# Side-chain replacements in a minibinder against a Pasteurellaceae preprotein translocase

The target is a preprotein translocase from the Pasteurellaceae, or possibly one domain of it.

Target sequence: MKNLLKMTAIAALTFTSISAFAASQQAEEVKKFQAWEETASKKLEASFDAISVASANSNATETEAAVAAFDKQAAENVAELEALGIKSEEVSPLVSMYKEYVDAEKEVAQLILSQVKSPSLDNAGKVPEAVAKANQKDDAIDKLAEQLEEKFPAE

Starting binder sequence: MRRRKARGWFARKVAALDSSLLSSAVEIVKGALTEERIAELEELYEETAEYVREIPSDEEGREEFDEMLEELAEVIEELKEALEEAEQ

Modelled complex:
Amino acid sequence: MKNLLKMTAIAALTFTSISAFAASQQAEEVKKFQAWEETASKKLEASFDAISVASANSNATETEAAVAAFDKQAAENVAELEALGIKSEEVSPLVSMYKEYVDAEKEVAQLILSQVKSPSLDNAGKVPEAVAKANQKDDAIDKLAEQLEEKFPAE
Amino acid sequence: MRRRKARGWFARKVAALDSSLLSSAVEIVKGALTEERIAELEELYEETAEYVREIPSDEEGREEFDEMLEELAEVIEELKEALEEAEQ
């Protein structure tokens, strides 16, 4: 009886401690990612609005400058994300997936610039496919973040 | 509790911008339009649709993908009508 109770208590303590620590680390990392992204996303949106304004004026020089500024903002977002120190095996894929996502957004921005410089049916037809690719990467991030929140609740 | 996507702006704004750029391209190229060019655009539509179908239909953001494809399809039909008018 005593030895069985000791073994049960040790196993429960070990499991509880490991689970609590792992959930706290991964939950903290997911929370950091999502909190950071809320602000980072607004900065990307603002830089994209500059592309929209320039392209609506058919101004290739201004559109090229706005795309360069968007690329710079995307690089700053990635640097900020890397500085969050997300390192757990379960959550770190969000970092690489975000990089792939912003790279897909940059591809779309380049296609918009190309369309302003040289309007063509071929370039116009490529934009929906490039957008679909970016949104697939967006959805993959949401799916993983949701799964991690279920597995590692923040409570 | 429902979660709002921080990244949801991209699909909405790009779809609207692309629709505007596609409409501009249609007006520019109507006079040089060919069946071959329309067929090339239809092929791109089909490839894009294949990518979008890999996204679950209940995922957040899927509606923006569907709207993008619908706008591209509308452009293709507009170009077909323009070609038929030129052949009349």
């Amino acid at each position: 009886m005593k030895n069985l109770l000791k073994m049960t208590a040790i196993a429960a303590l070990t499991f509880t401690s490991i689970s609590a620590f792992a959930a706290s680390q991964q939950a903290e990392e997911v929370k950091k990612f999502q909190a950071w992204e809320e602000t980072a996303s607004k900065k990307l949106e603002a830089s994209f609005d500059a592309i929209s304004v320039a392209s609506a004026n058919s101004n290739a020089t201004e559109t090229e400058a706005a795309v360069a500024a968007f690329d710079k903002q995307a690089a700053e977002n990635v640097a900020e994300l890397e500085a969050l120190g997300i390192k757990s095996e379960e959550v770190s894929p969000l970092v690489s997936m975000y990089k792939e996502y912003v790279d897909a957004e940059k591809e779309v921005a380049q296609l918009i610039l190309s369309q302003v410089k040289s309007p063509s049916l071929d370039n116009a037809g490529k934009v929906p496919e490039a957008v679909a690719k970016a949104n697939q990467k967006d959805d993959a991030i949401d799916k993983l973040a949701e799964q991690l929140e279920e597995k590692f609740p923040a409570e | 509790m429902r979660r709002r996507k921080a990244r949801g702006w991209f699909a909405r704004k790009v779809a609207a911008l692309d629709s505007s750029l596609l409409s501009s391209a249609v007006e520019i190229v109507k006079g040089a339009l060919t069946e071959e060019r329309i067929a090339e655009l239809e092929e791109l539509y089909e490839e894009t649709a294949e990518y979008v179908r890999e996204i679950p239909s209940d995922e957040e953001g899927r509606e923006e993908f569907d709207e993008m494809l619908e706008e591209l399809a509308e452009v293709i039909e507009e170009l077909k009508e323009a070609l038929e008018e030129a052949e009349q």

All structures and changes in binding described here are computed predictions, not laboratory measurements.

## The binder's N-terminal loop

The first design makes the replacement A6I. In this loop, binder A6 rests against target E37, and its backbone hydrogen-bonds to target S41. The binder bearing A6I is predicted to hold the target less well than the starting design. No reliable pose emerges, so the contacts of I6 are unknown. A bulky, branched side chain may be hard to fit where the backbone comes so close to the target.

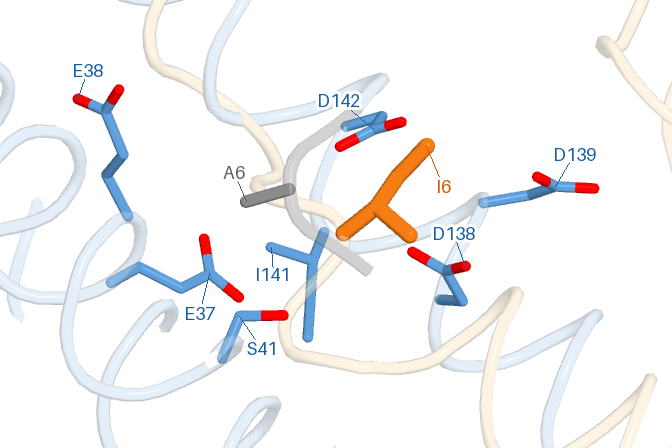
A6I near target E37, E38 and S41, with the variant overlaid on the earlier pose, the old side chain in gray, the new in orange and target residues in blue. Here and below, any dashes link polar atoms that lie close in one sampled model; the text goes by what most predictions agree on, which may be fewer bonds.

The next design, again made from the starting sequence, carries K5Y. Binder K5 forms a salt bridge with target D142. The predicted effect on binding is unfavorable, and the complex has no dependable arrangement. Tyrosine cannot supply a positive charge, which plausibly matters beside this acidic stretch of the target.

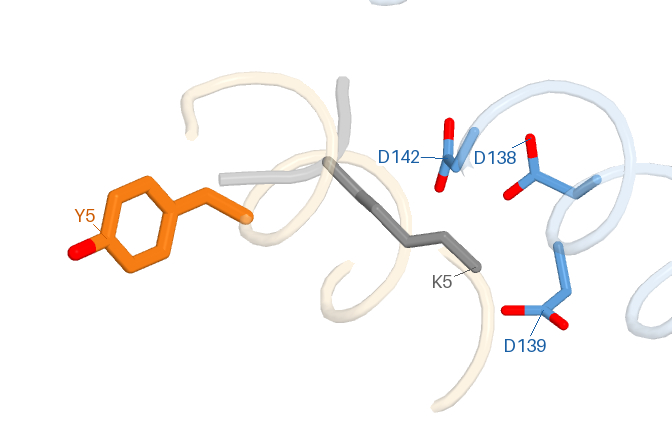
K5Y beside target D138, D139 and D142.

## Helix 1 and the flanking contacts

V14T/L17H changes two residues of the binder's first helix. V14 lies against target F48, V108 and V131, and L17 against target F48, S52 and I112. On my reading of the prediction, the pair is a loss for binding. The binder cannot be placed with confidence. Both replacements bring polar groups to a largely hydrophobic surface, where shedding water is probably costly, although their separate effects are unknown.

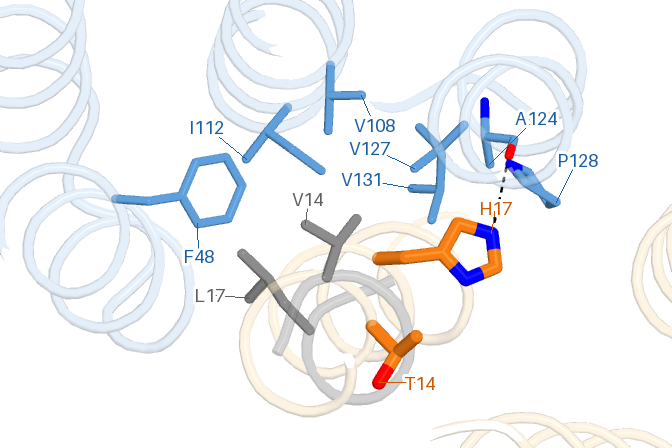
V14T/L17H with target residues including F48, V108, I112 and V131.

R3H/E40Y combines a loop position with one in helix 2. Binder R3 has no lasting contact with the target, while binder E40 sits near the like charge of target D122. As a result of these replacements, predicted affinity decreases, and no trustworthy pose is found. Removing a repulsion might have been expected to help, so the earlier contacts do not explain this outcome.

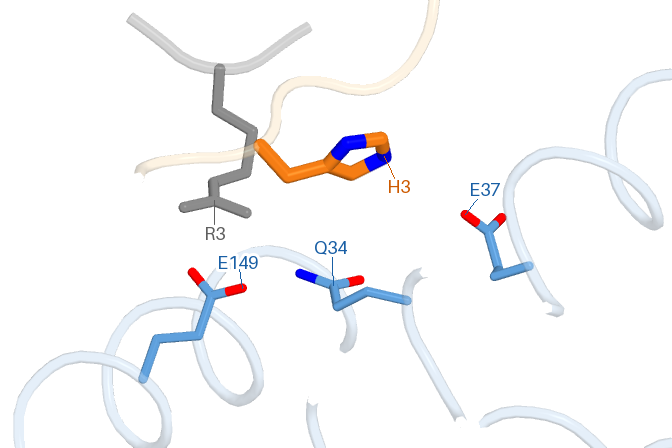
R3H with target Q34, E37 and E149.

K5R/I55N alters two binder loops. K5 is the partner of target D142, and I55 only grazes target D139. In silico, the pair should lower affinity for the target. The binding geometry is left uncertain. Arginine preserves the charge at position 5, whereas asparagine removes a hydrophobic side chain at 55, but this design cannot separate the two.

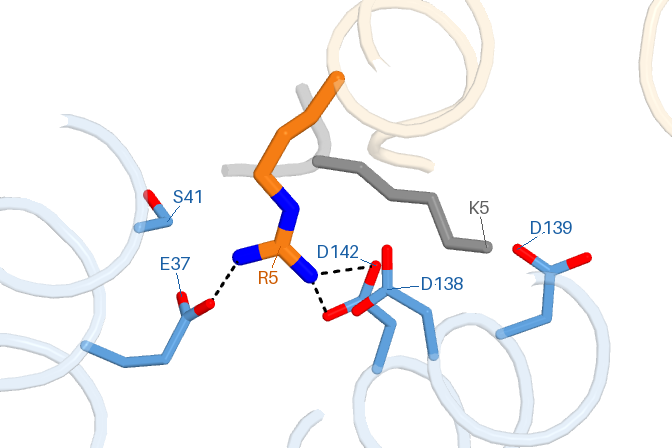
K5R near target D138, D139 and D142.

L41N acts on helix 2, where binder L41 leans on target L121. From what the model says, it likely diminishes binding, again without a well-defined pose. A polar amide is presumably a poor substitute in a contact between two leucines. The starting sequence remains the best design so far.

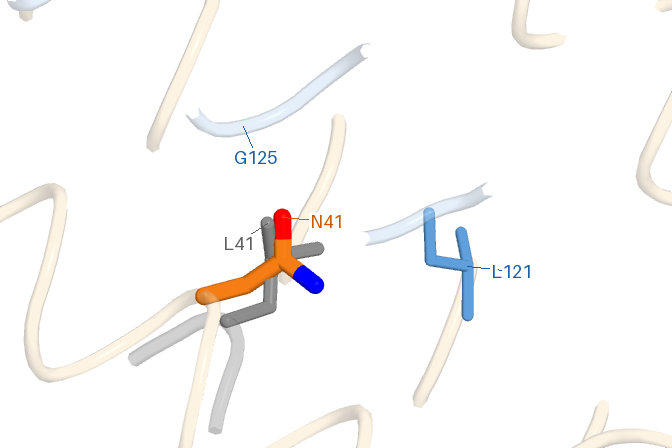
L41N near target L121 and G125, with the variant overlaid on the earlier pose.

## The target surface from P128 to N135

A11V enlarges a residue in the binder's first helix that only just reaches target N135. The binder bearing A11V is predicted to hold the target better than the starting design, and it becomes the best design so far. V11 now presses against target N135, suggesting that its two extra methyl groups fill spare room. The pose also shifts: binder W9 gains target E105, binder I28 gains target S120, and binder L21 trades target I112 for V127, while binder V14 and D18 lose target V108 and V127, respectively. The benefit may therefore be partly indirect.

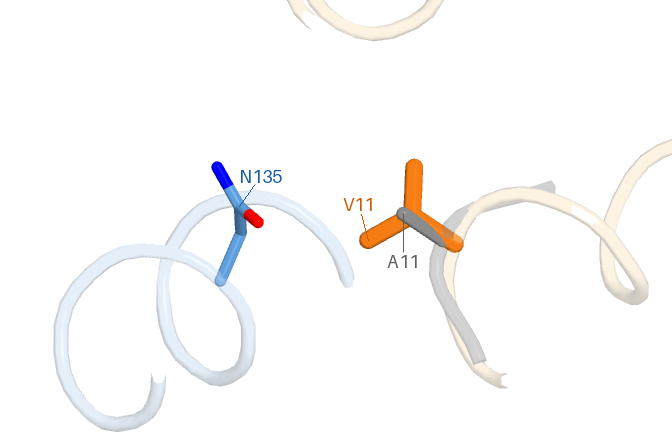
A11V beside target N135.

On this background, the next design adds I28R/Y51W. Binder I28, in helix 1, contacts target P119 and S120, and binder Y51, in helix 2, contacts target P128 and V131. The predicted effect on binding is roughly null, and neither replacement is kept. R28 stays against target P119 and hydrogen-bonds to its backbone, while W51 meets target P128, E129 and K133. Elsewhere in helix 1, some contacts form and others lapse. These changes may cancel, as might opposing effects of the two replacements.

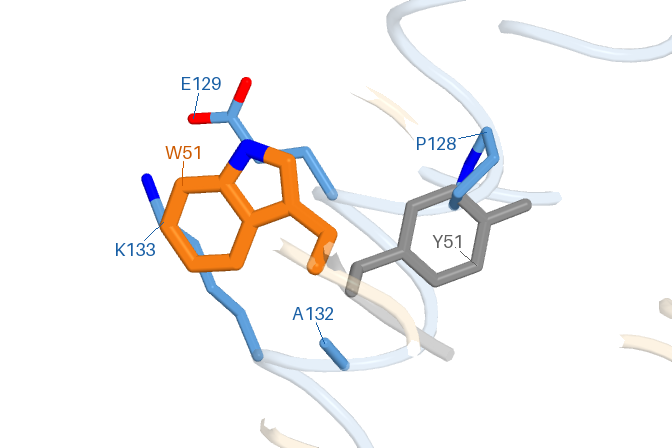
Y51W with target P128, E129, A132 and K133, the old binder overlaid on the new pose.

Y51A/E87Q is also made on the A11V design. It removes the ring that meets target P128 and V131, and neutralizes a glutamate in the binder's third helix that has no persistent target contact. As I read the prediction, the pair is a gain for binding, and both replacements are carried forward. A51 sits against target P128 and E129, while Q87 still has no stable partner. Binder V11, V14 and D18 pick up target V131, V108 and V127, respectively, though other helix 1 contacts disappear. A small residue at 51 may let the helices settle more comfortably, but losing a negative charge could also help against this acidic target.

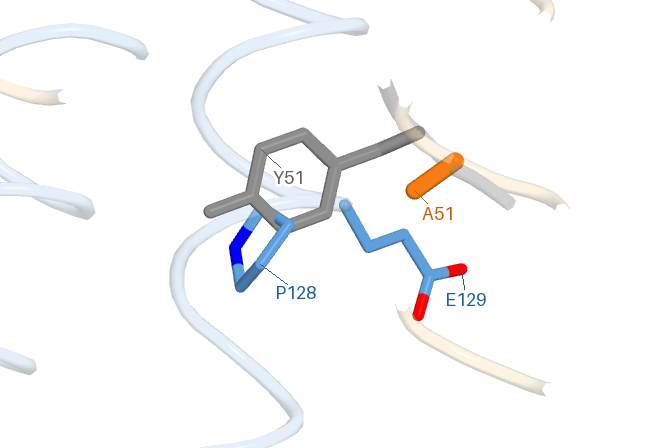
Y51A with target P128 and E129, the old binder overlaid on the new pose.

## Charged residues at the rim

K5R now appears alone. In the best design so far, binder K5 has only a glancing contact with target D142. With this replacement, predicted affinity holds about steady, and it is not adopted. R5 finds no consistent partner, and a hydrogen bond from binder E54 to target Q136 is lost. Either basic residue seems acceptable here, which casts suspicion on I55N in the earlier pair, although the background has since changed.

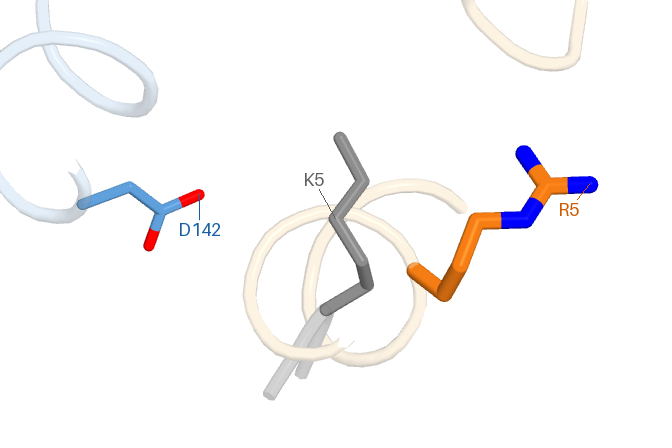
K5R with target D142.

K5R/E54K joins the same replacement to a charge reversal in helix 2. Binder K5 just brushes target D142, and binder E54 hydrogen-bonds to target Q136. In silico, the pair should raise affinity for the target, and it becomes the best design so far. R5 lies against target D142 in a salt bridge, and K54 forms another with target E129. Because K5R alone changes little, the gain probably depends on E54K, by itself or together with R5. A lysine is a natural complement to this acidic edge.

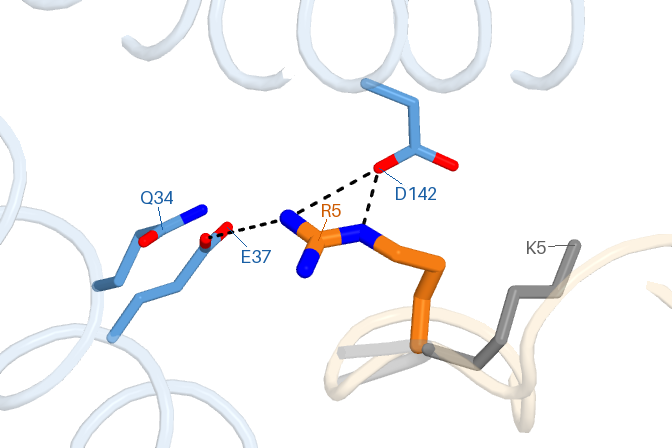
K5R with target Q34, E37 and D142.

## The nonpolar surface from target I112 to P128

L17M/T48I changes a residue in each of the binder's first two helices. L17 touches target S52 and I112, and T48 touches target P128. From what the model says, the pair likely diminishes binding greatly, and it is set aside. No credible pose remains. Both new side chains are hydrophobic, so the difficulty may be one of shape: methionine is longer and more flexible than leucine, and isoleucine is bulkier than threonine and lacks its hydroxyl. Either could be responsible.

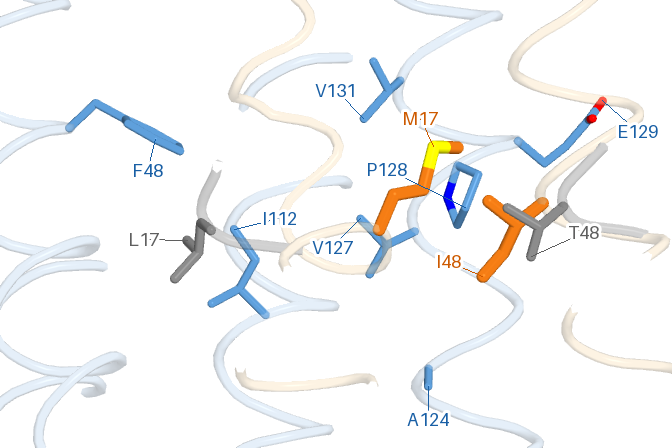
L17M/T48I near target F48, I112 and P128, with the variant overlaid on the earlier pose.

L21F lies further along helix 1, where binder L21 contacts target I112 and Q115 and makes a backbone hydrogen bond to the latter. The binder bearing L21F is predicted to hold the target better than the best design so far, and takes its place. F21 keeps both neighbors and also reaches target V127. The broader ring appears to cover enough nonpolar surface to outweigh the loss of hydrogen bonds from binder positions 21 and 24 to target Q115, and of the contacts of binder D18 with target V127 and binder I28 with target P119.

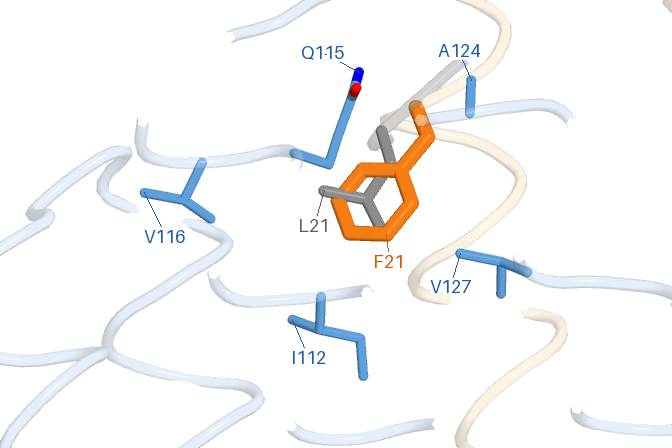
L21F with target residues including I112, Q115 and V127.

D18F is one helical turn away, where binder D18 rests on target P128. Its predicted effect on binding is favorable, and it too is retained. F18 spans target V127 and P128, while binder I28 loses touch with target S120. The likely explanation is that valine and proline offer a carboxylate no partner, whereas an aromatic ring can bury itself against both.

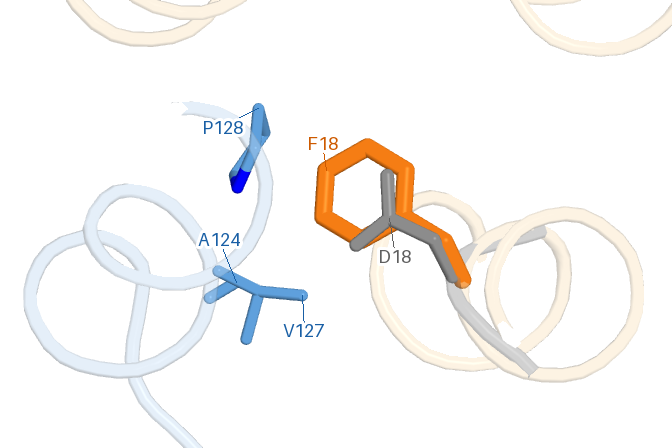
D18F with target A124, V127 and P128.

L44A shortens a residue in the binder's second helix that makes only light contact with target L121, A124 and G125. I read the prediction as a large loss for binding, and the replacement is not kept. A44 merely skims target L121. Binder I28 and V29 both lose their hold on that leucine, and binder E59 loses a hydrogen bond to target N135. The slight direct contacts of binder L44 hardly account for so much, which suggests that it braces the binder's own helices in position.

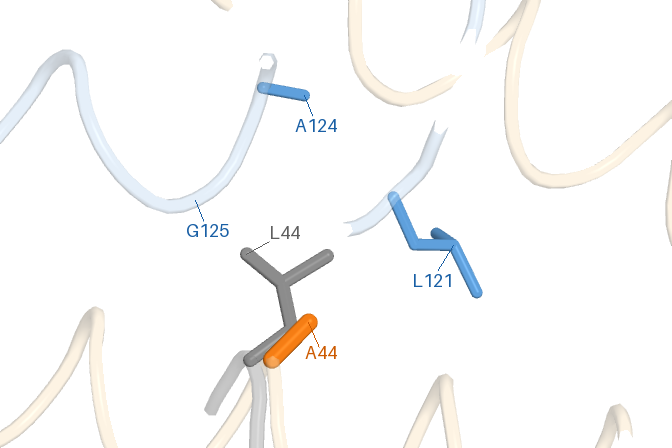
L44A with target L121, A124 and G125.

## What the target asks of a binder

The best design overall carries K5R/A11V/D18F/L21F/Y51A/E54K/E87Q. It is predicted to bind far better than the starting design, with a confidently modelled interface.

Final binder sequence: MRRRRARGWFVRKVAALFSSFLSSAVEIVKGALTEERIAELEELYEETAEAVRKIPSDEEGREEFDEMLEELAEVIEELKEALEEAQQ

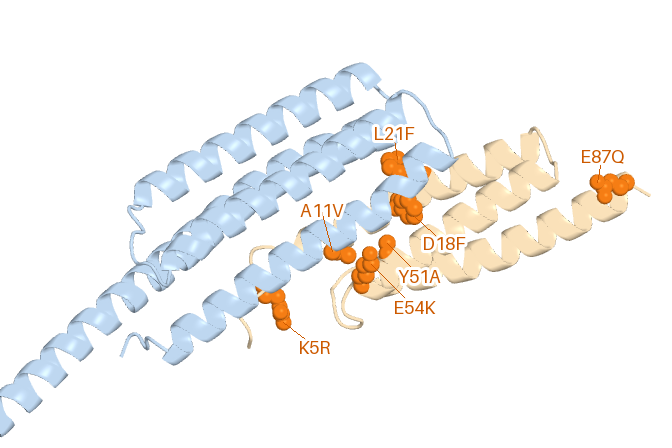
The whole final complex, with the target in pale blue, the binder in pale orange and side chains that differ from the start as orange spheres.

The predictions favor a continuous hydrophobic face on binder helix 1. W9, F10, V14 and L17 gather around target F48, V11 meets target V131 and N135, and aromatic rings at 18 and 21 cover target I112, V127 and P128. Binder A25, I28, V29 and L41 surround target L121, apparently supported by a leucine at binder position 44. Small residues appear to suit binder positions 6 and 51, although the evidence for 51 comes from paired replacements.

Around this core, the predictions favor positive charge. Binder R7 pairs with target E37, D138 and D142, binder K13 with target E45 and D49, and binder K54 with target E129. Binder position 5 accepts lysine or arginine, though its salt bridge comes and goes and is not a steady feature of the final complex.

The predictions disfavor isoleucine at binder position 6, tyrosine at 5, asparagine at 41, alanine at 44 and a polar pair at 14 and 17. R3H/E40Y, L17M/T48I and the pair containing I55N are also best avoided, even though the share of each replacement is unresolved.